# Reading a minibinder's interface with FliS

The target is the flagellar protein FliS from Desulfobacterales.

Target sequence: MPPMGYSEYTRTEEQQTDNKEKILLMLLEGAARFTRFARMGLEKQSLQLKGENISKVLAILTELDCALDRDVGAEFVSSLSDLYRYMMNRLSHANIHNEMEPLEEVERLLITIKEGFEGAAEDIHGKPNVVPKQQTLPKQQPQRGFSMAA

Starting binder: MSRKEEVEAKFNMYLRLQKALMKVIVEVIRRQTGGDEEKAEEKIRKKEEKFKKSAVKFYKKLLKE

This is the structural model for those sequences.
Amino acid sequence: MPPMGYSEYTRTEEQQTDNKEKILLMLLEGAARFTRFARMGLEKQSLQLKGENISKVLAILTELDCALDRDVGAEFVSSLSDLYRYMMNRLSHANIHNEMEPLEEVERLLITIKEGFEGAAEDIHGKPNVVPKQQTLPKQQPQRGFSMAA
Amino acid sequence: MSRKEEVEAKFNMYLRLQKALMKVIVEVIRRQTGGDEEKAEEKIRKKEEKFKKSAVKFYKKLLKE
């Protein structure tokens, strides 16, 4: 299943859904990690390290926002897009003013969003009757690393 | 999996995602209102109401499939 609110292209729906979910989680985790690296840039007084990592987070958020499927749960998708945009504004503010707090906020929000998607994925995999016909691994644990369905 | 079970699984996933997203939205609303708790609670209530309506629409869409 694709993550809620994201469109998919698939030939083998079950396999493609697992890959897209893993990719989404990887992007969210990567964005949080790049935000942490931007904080390290501020701590070390390296504007280059800060700016490069903020640019990477902005790129990820833009990609996530552009990938949203506006036809699925319009209020959910709109709210998620608003959150992505909010975080991009906070990152831009931190970049201009060299402020730590907006970076700490964005890192926290990204982790919370990632955990939300992880929890929803575990709910599906934790139900015995949710497993697609061709799979026999209904109890598979979500991986701790990256996961995004795309 | 049966059609009924598939619909229930998708709806439960949707509700869990809404709940998780609502936690994030509450944090953002409280920051944006600058500690004005009355204004924050009104915005939160309105968002919760919209999420409930959207969940009903999503469930009805799942049943039509």

Every structure and every change in binding described here is a prediction, not a measurement.

## The binder's first helix

### If we make V24W+F58L, do we lose affinity?

Prediction: Yes, it falls sharply, and no reliable complex emerges. Binder V24 sits against target L83, T112 and I113, where tryptophan is probably too bulky. Binder F58, on the second helix, only grazes target V72, but its mutation may contribute too.

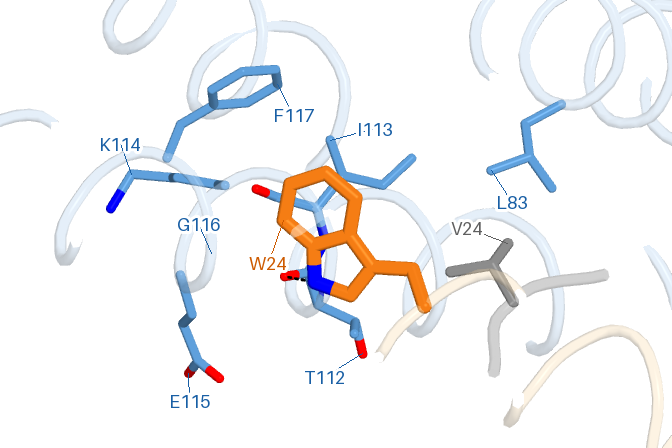
V24W near target L83, T112 and I113, with the old side chain gray, the new one orange and target residues blue. In every panel, a dashed line is a polar contact in that particular model; some don't hold up in repeat predictions, and the text doesn't count them.

### I only have budget for variants that improve binding. Does A20G+V28I qualify?

Prediction: It doesn't; binding drops steeply and the binder's placement becomes uncertain. Binder A20 rests on target G116, and binder V28 on target Y86. Glycine may loosen the helix, while isoleucine may crowd a snug fit.

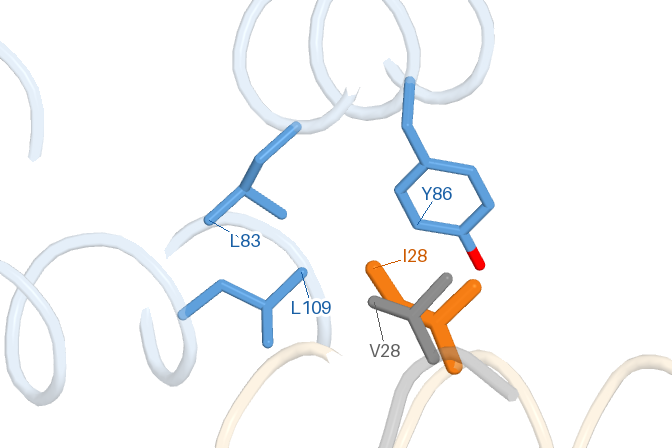
V28I beside target L83, Y86 and L109.

### How does E5M+R31I alter the way the binder recognises the target?

Prediction: Recognition worsens. Binder R31 forms salt bridges with target E101 and E105, despite the like charge of target R90 nearby. Isoleucine merely leans on E105, and the binder shifts. Binder position 5 makes no lasting contact either way, so the lost charge pairing is the likelier cause.

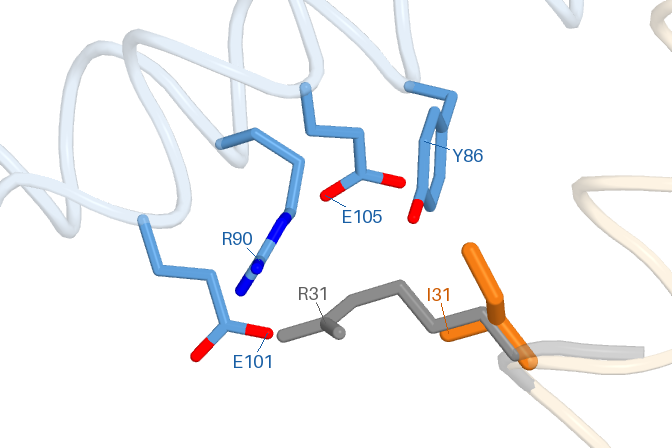
R31I among target Y86, R90, E101 and E105.

## The two helices around target E75 and F76

### Is the effect of M13K+K47Q on affinity enhancing, neutral or detrimental?

Prediction: Enhancing, and this variant becomes the incumbent. Binder K13 keeps methionine's contact with target A120 but leaves I124. Binder Q47 gives up the salt bridge to target E75 while still hydrogen-bonding to S79.

As the binder resettles, its K57 pairs with target E75, its F51 moves from E75 to F76, and its Q18 also reaches F76. The gain may come from this rearrangement, and neither mutation can be credited alone.

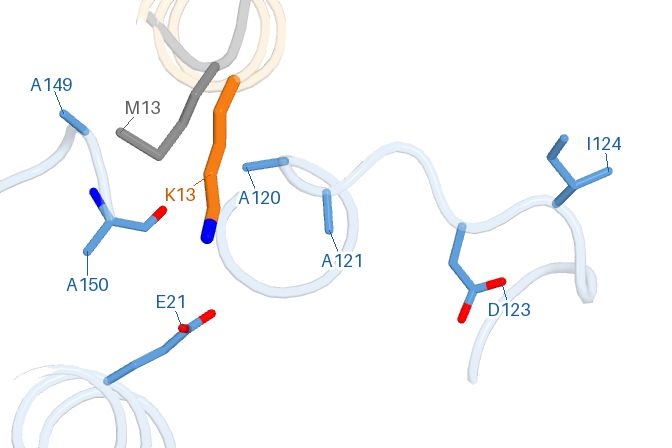
M13K near target E21, A120 and I124.

### Does Y14T+F51S+K61V cost us affinity?

Prediction: Yes, a great deal, leaving no dependable binding arrangement. In the incumbent, binder Y14 contacts target V72 and F76, binder F51 covers target F76 and S79, and binder K61 makes a salt bridge and a backbone hydrogen bond with target D71. The variant removes the aromatic rings and the charge together, probably stripping away much of the grip here.

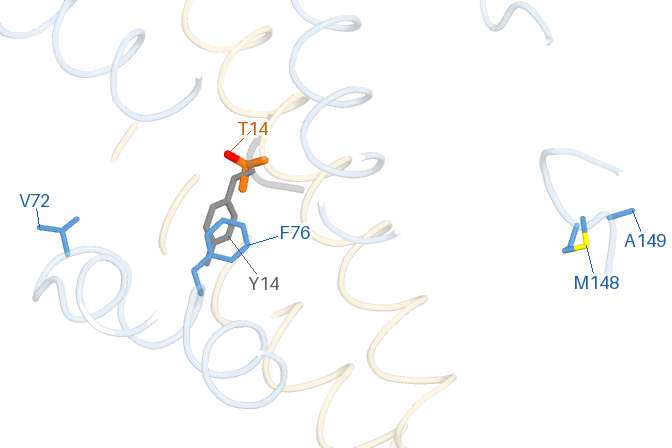
Y14T beside target V72 and F76.

### On a budget reserved for better binders, does S54D+K61R qualify?

Prediction: It qualifies; binding goes up, and both mutations are carried forward. Binder S54 touches target F76, whereas D54 lies against G73 and E75 and hydrogen-bonds to the E75 backbone. Aspartate suits the exposed backbone NH groups at the start of a helix, which may explain its place beside another acid.

Binder R61 only brushes target D71 and V72, losing lysine's bonds. Binder F51 returns from target F76 to E75, and the recent contacts of binder Q18 and K57 disappear.

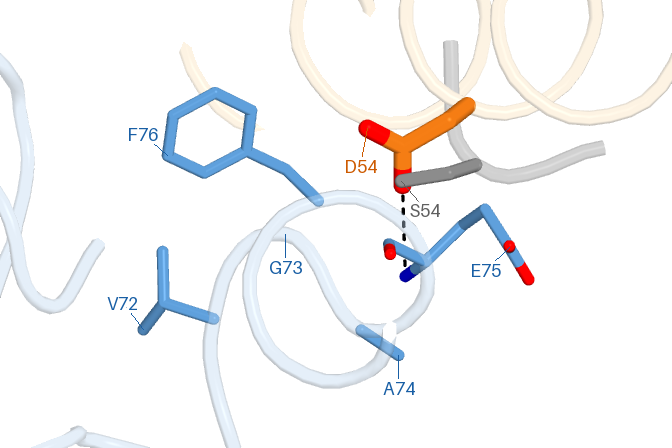
S54D beside target G73, E75 and F76.

### What does V28F+D54R do to recognition?

Prediction: It worsens greatly, with no trustworthy docking. Phenylalanine may overfill the space binder V28 occupies against target Y86 and L109. Arginine might seem a natural partner for target E75, but binder D54 bonds to that residue's backbone, a role arginine is unlikely to fill.

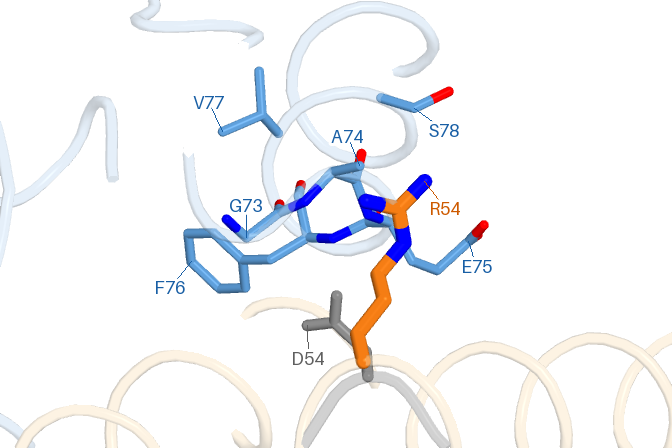
D54R near target G73, E75 and F76, with the variant laid onto the earlier design's pose.

### How would you classify E5G+F51M+L62Y: enhancing, neutral or detrimental?

Prediction: Strongly detrimental. Binder positions 5 and 62 stay clear of the target, while M51 only skims target E75 and S79, where F51 sat firmly. A flexible chain may be a poor substitute for a flat ring. In the shifted complex, binder D54 gains a hydrogen bond to the target F76 backbone, but binder R16 loses its bond to the target A120 backbone.

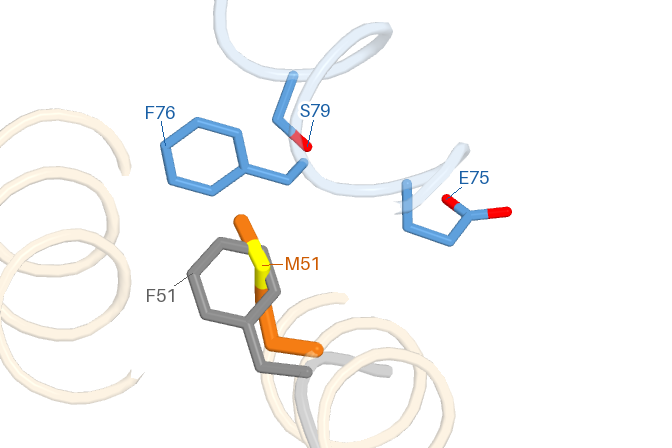
F51M against target E75, F76 and S79.

## From target Y86 to F117

### If we make E27N+V28D, does affinity suffer?

Prediction: Yes, severely, and the complex cannot be placed with confidence. Binder E27 pairs with target R108 and touches L109, and asparagine removes its charge. Binder D28 would press a carboxylate against target Y86 and L109, probably at a high cost in lost hydration.

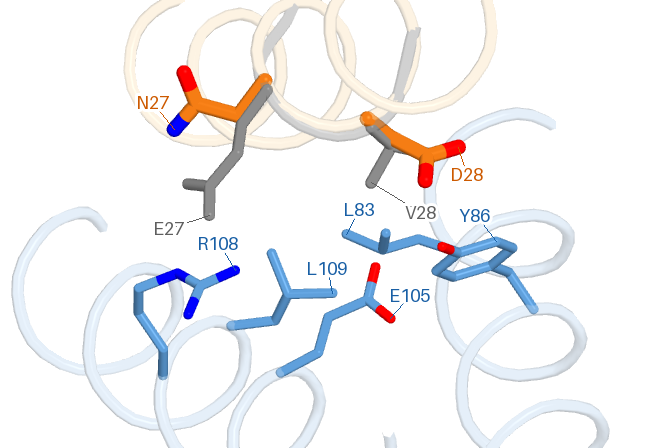
E27N+V28D near target Y86, R108 and L109, with the variant laid onto the earlier design's pose.

### I can only pay for improvements. Does A9L+Q32E make the cut?

Prediction: It doesn't; binding is roughly flat, so the incumbent stays. The binder shifts, but its position 9 still has no steady partner, and its E32 rests against target Y86 as Q32 did. That contact seems to tolerate a charge.

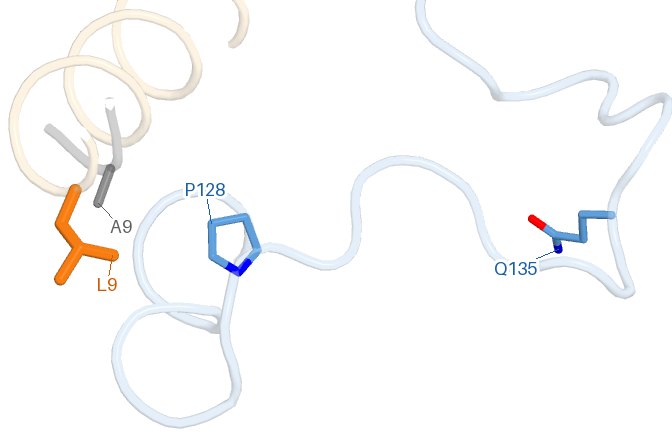
A9L with target P128 and Q135.

### How does L17M+K23E+V24A change recognition?

Prediction: Recognition improves, making this the incumbent. Binder M17 retains leucine's contacts with target F76 and F117 but lets go of A120. Binder E23 now grazes target T112, and binder A24 keeps target L83 while releasing T112 and I113.

Elsewhere, binder Q18 gains contact with target F76, binder A20 with target F117, and binder L21 with target L83. A smaller residue at 24 may let the helix seat better, consistent with the tryptophan result, though no mutation here is isolated.

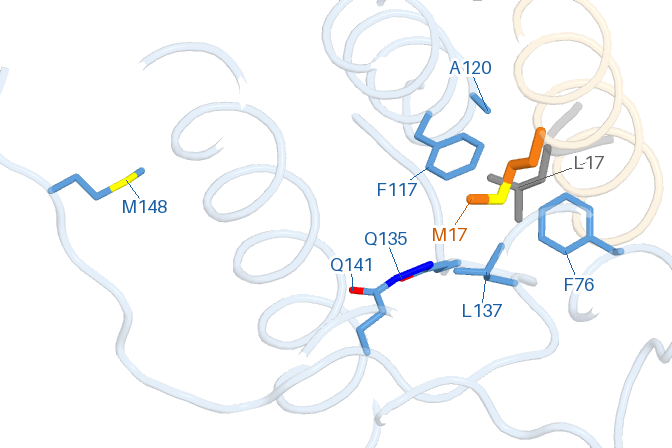
L17M beside target F76, F117 and A120.

### Is V28P+R31M+Q47I enhancing, neutral or detrimental?

Prediction: Detrimental, by a wide margin. Binder P28 still meets target Y86 and L109, but proline tends to distort a helix. Binder M31 loses the salt bridges to target E101 and E105, and binder I47 cannot hydrogen-bond to target S79. Despite new contacts elsewhere, binder Y14, L21 and E27 slip off target F76, L83 and L109, respectively.

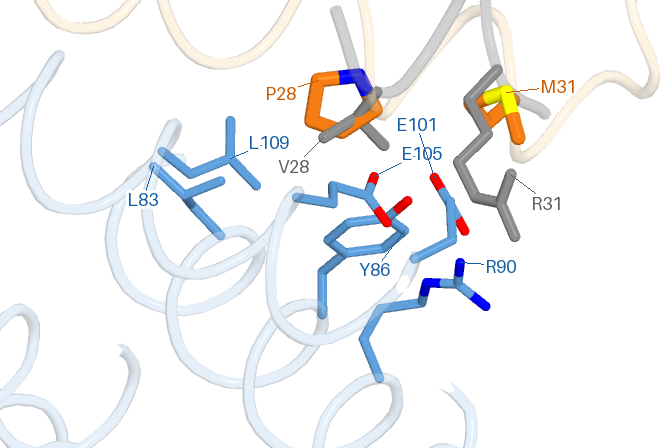
R31M+V28P near target Y86, E101, E105 and L109.

## The flanks of target F76

### Do we lose affinity with A9Q+E23K+F51S?

Prediction: Yes, affinity falls. Binder S51 no longer reaches target E75 or S79, and binder Q9 loses alanine's faint touch on target I124. Restoring binder K23 actually firms up contact with target T112. The missing ring is the likeliest cause, in line with the other replacements of F51.

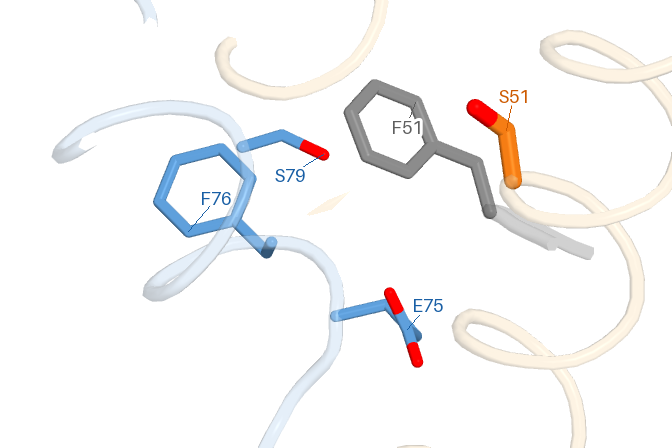
F51S beside target E75, F76 and S79.

### If only tighter binders earn a place in my budget, does Y14V+E27Y?

Prediction: It doesn't; binding goes far down. Binder V14 keeps target F76 but loses P138. Binder Y27 exchanges the salt bridge with target R108 for a hydrogen bond to E105. The helix shifts, drawing binder A20 off target F117 and binder L21 off target S79 and L83, which may matter more than the local changes.

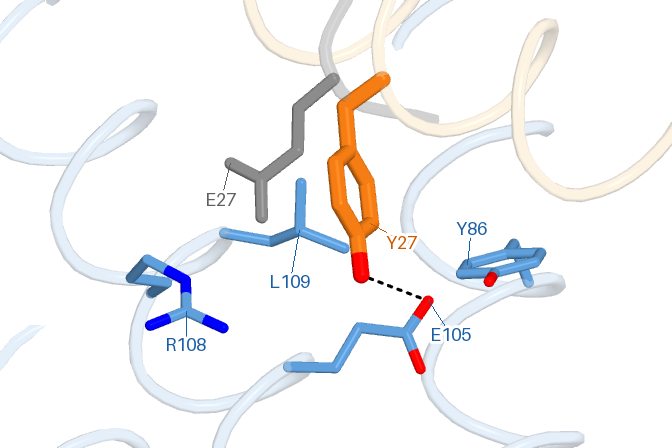
E27Y among target Y86, E105, R108 and L109.

### How is recognition affected by Q47N+D54L?

Prediction: It becomes much worse. Binder N47, shorter than glutamine, loses the hydrogen bond to target S79, and binder L54 has no polar side chain to bond to the target E75 backbone. Binder K50 and F51 also come away from target E75, suggesting that these hydrogen bonds hold the second helix in place.

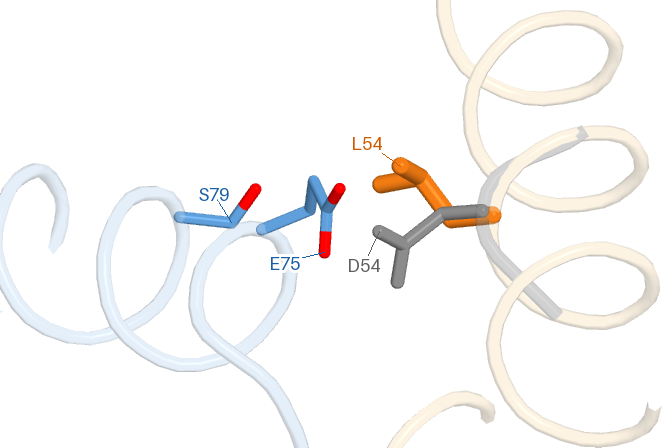
D54L near target E75 and S79, with the old binder laid onto the new pose.

## The rim and its neighbours

### Would you call R16A+E27S enhancing, neutral or detrimental?

Prediction: About neutral, and the incumbent is retained. Binder A16 still touches target A120 without arginine's hydrogen bond to its backbone. Binder S27 loses the salt bridge to target R108 and scarcely reaches L109. Both bonds appear dispensable, so losing the R108 pairing probably does not explain the earlier setbacks involving position 27.

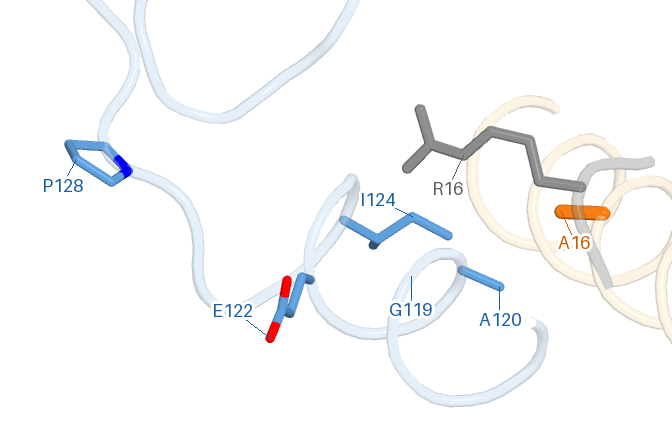
R16A near target G119, A120 and E122.

### If we make E6D+K50N+F51H, is affinity lost?

Prediction: Yes, it declines. Binder position 6 remains out of contact, and binder N50 still lies against target E75. Binder H51 trades phenylalanine's packing against target E75 and S79 for a hydrogen bond to S79. A smaller, more polar ring seems a poor exchange, although the other mutations may share responsibility.

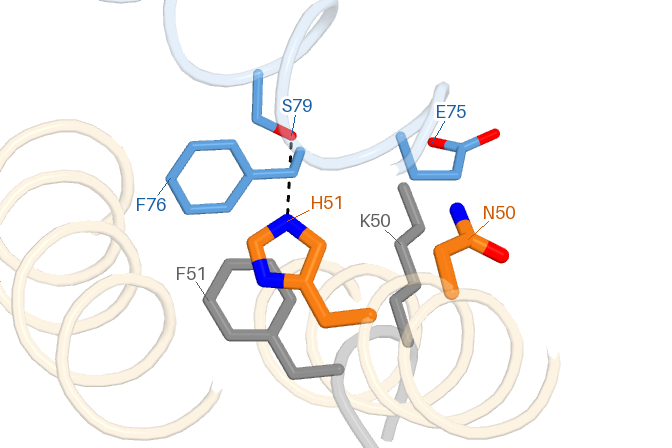
F51H+K50N beside target E75, F76 and S79.

### With funds for improved binders only, does K10Y+Y14W+M17I qualify?

Prediction: It doesn't; binding drops heavily. Binder Y10 finds no partner, and binder W14 holds target F76 but loses P138. Binder I17 adds target A120 to methionine's contacts, and other contacts appear too. However, binder A20 lifts off target G116 and F117, and binder L21 off target S79. The bulky ring or branched isoleucine may keep the helix from lying flush.

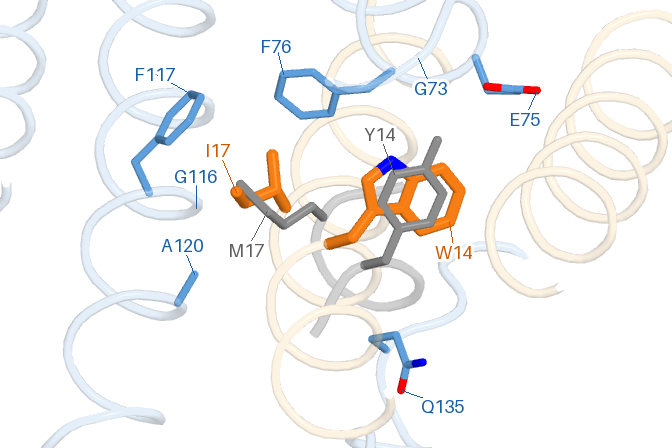
M17I+Y14W near target F76, G116, F117 and A120.

### How does R31K+D54Y alter recognition of the target?

Prediction: Recognition worsens. Binder K31 keeps the salt bridge to target E101, loses the one to E105, and sits near the like-charged target R90. Binder Y54 touches target E75 without bonding to its backbone. Binder Q47 loses its bond to target S79, and binder K50 and F51 leave target E75. New contacts, including a salt bridge from binder K57 to target E75, apparently do not compensate.

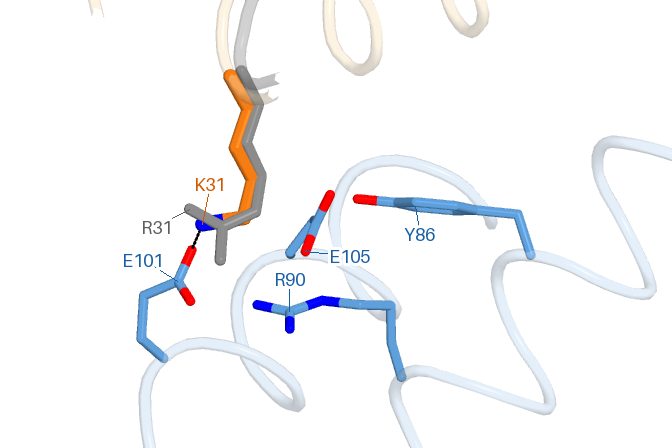
R31K among target Y86, R90, E101 and E105.

## What FliS wants from a binder

The best design carries M13K+L17M+K23E+V24A+K47Q+S54D+K61R. It is predicted to bind far better than the start, with a confidently modelled interface in which binder K13 also pairs with target E21.

Final binder: MSRKEEVEAKFNKYLRMQKALMEAIVEVIRRQTGGDEEKAEEKIRKQEEKFKKDAVKFYKRLLKE

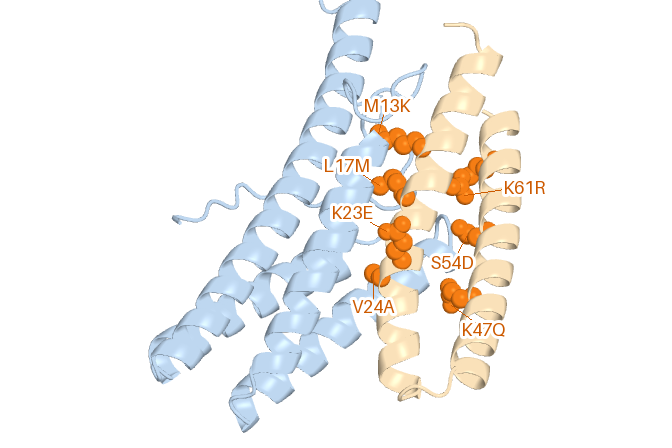
The final complex, with the target pale blue, the binder pale orange and side chains that differ from the start as orange spheres.

Because the mutations come in groups, preferences at single positions are inferences. On the binder's first helix, the predictions favor a close-fitting, largely nonpolar face: Y14, M17 and L21 around target F76, small alanines at 20 and 24 against target G116, F117 and L83, and V28 against target Y86 and L109. Binder R31 completes this face by bridging target E101 and E105.

On the binder's second helix, they favor Q47 to hydrogen-bond with target S79, F51 to cover target E75 and S79, and D54 to bond with the target E75 backbone. Binder positions 9, 16 and 32 look more forgiving, and 27 accepts serine.

The predictions argue against bulk at binder position 24, replacing Y14, V28, R31 or F51, and giving up the hydrogen bonds at 47 and 54. Be wary, too, of a new contact that comes at the price of unseating binder A20 and L21.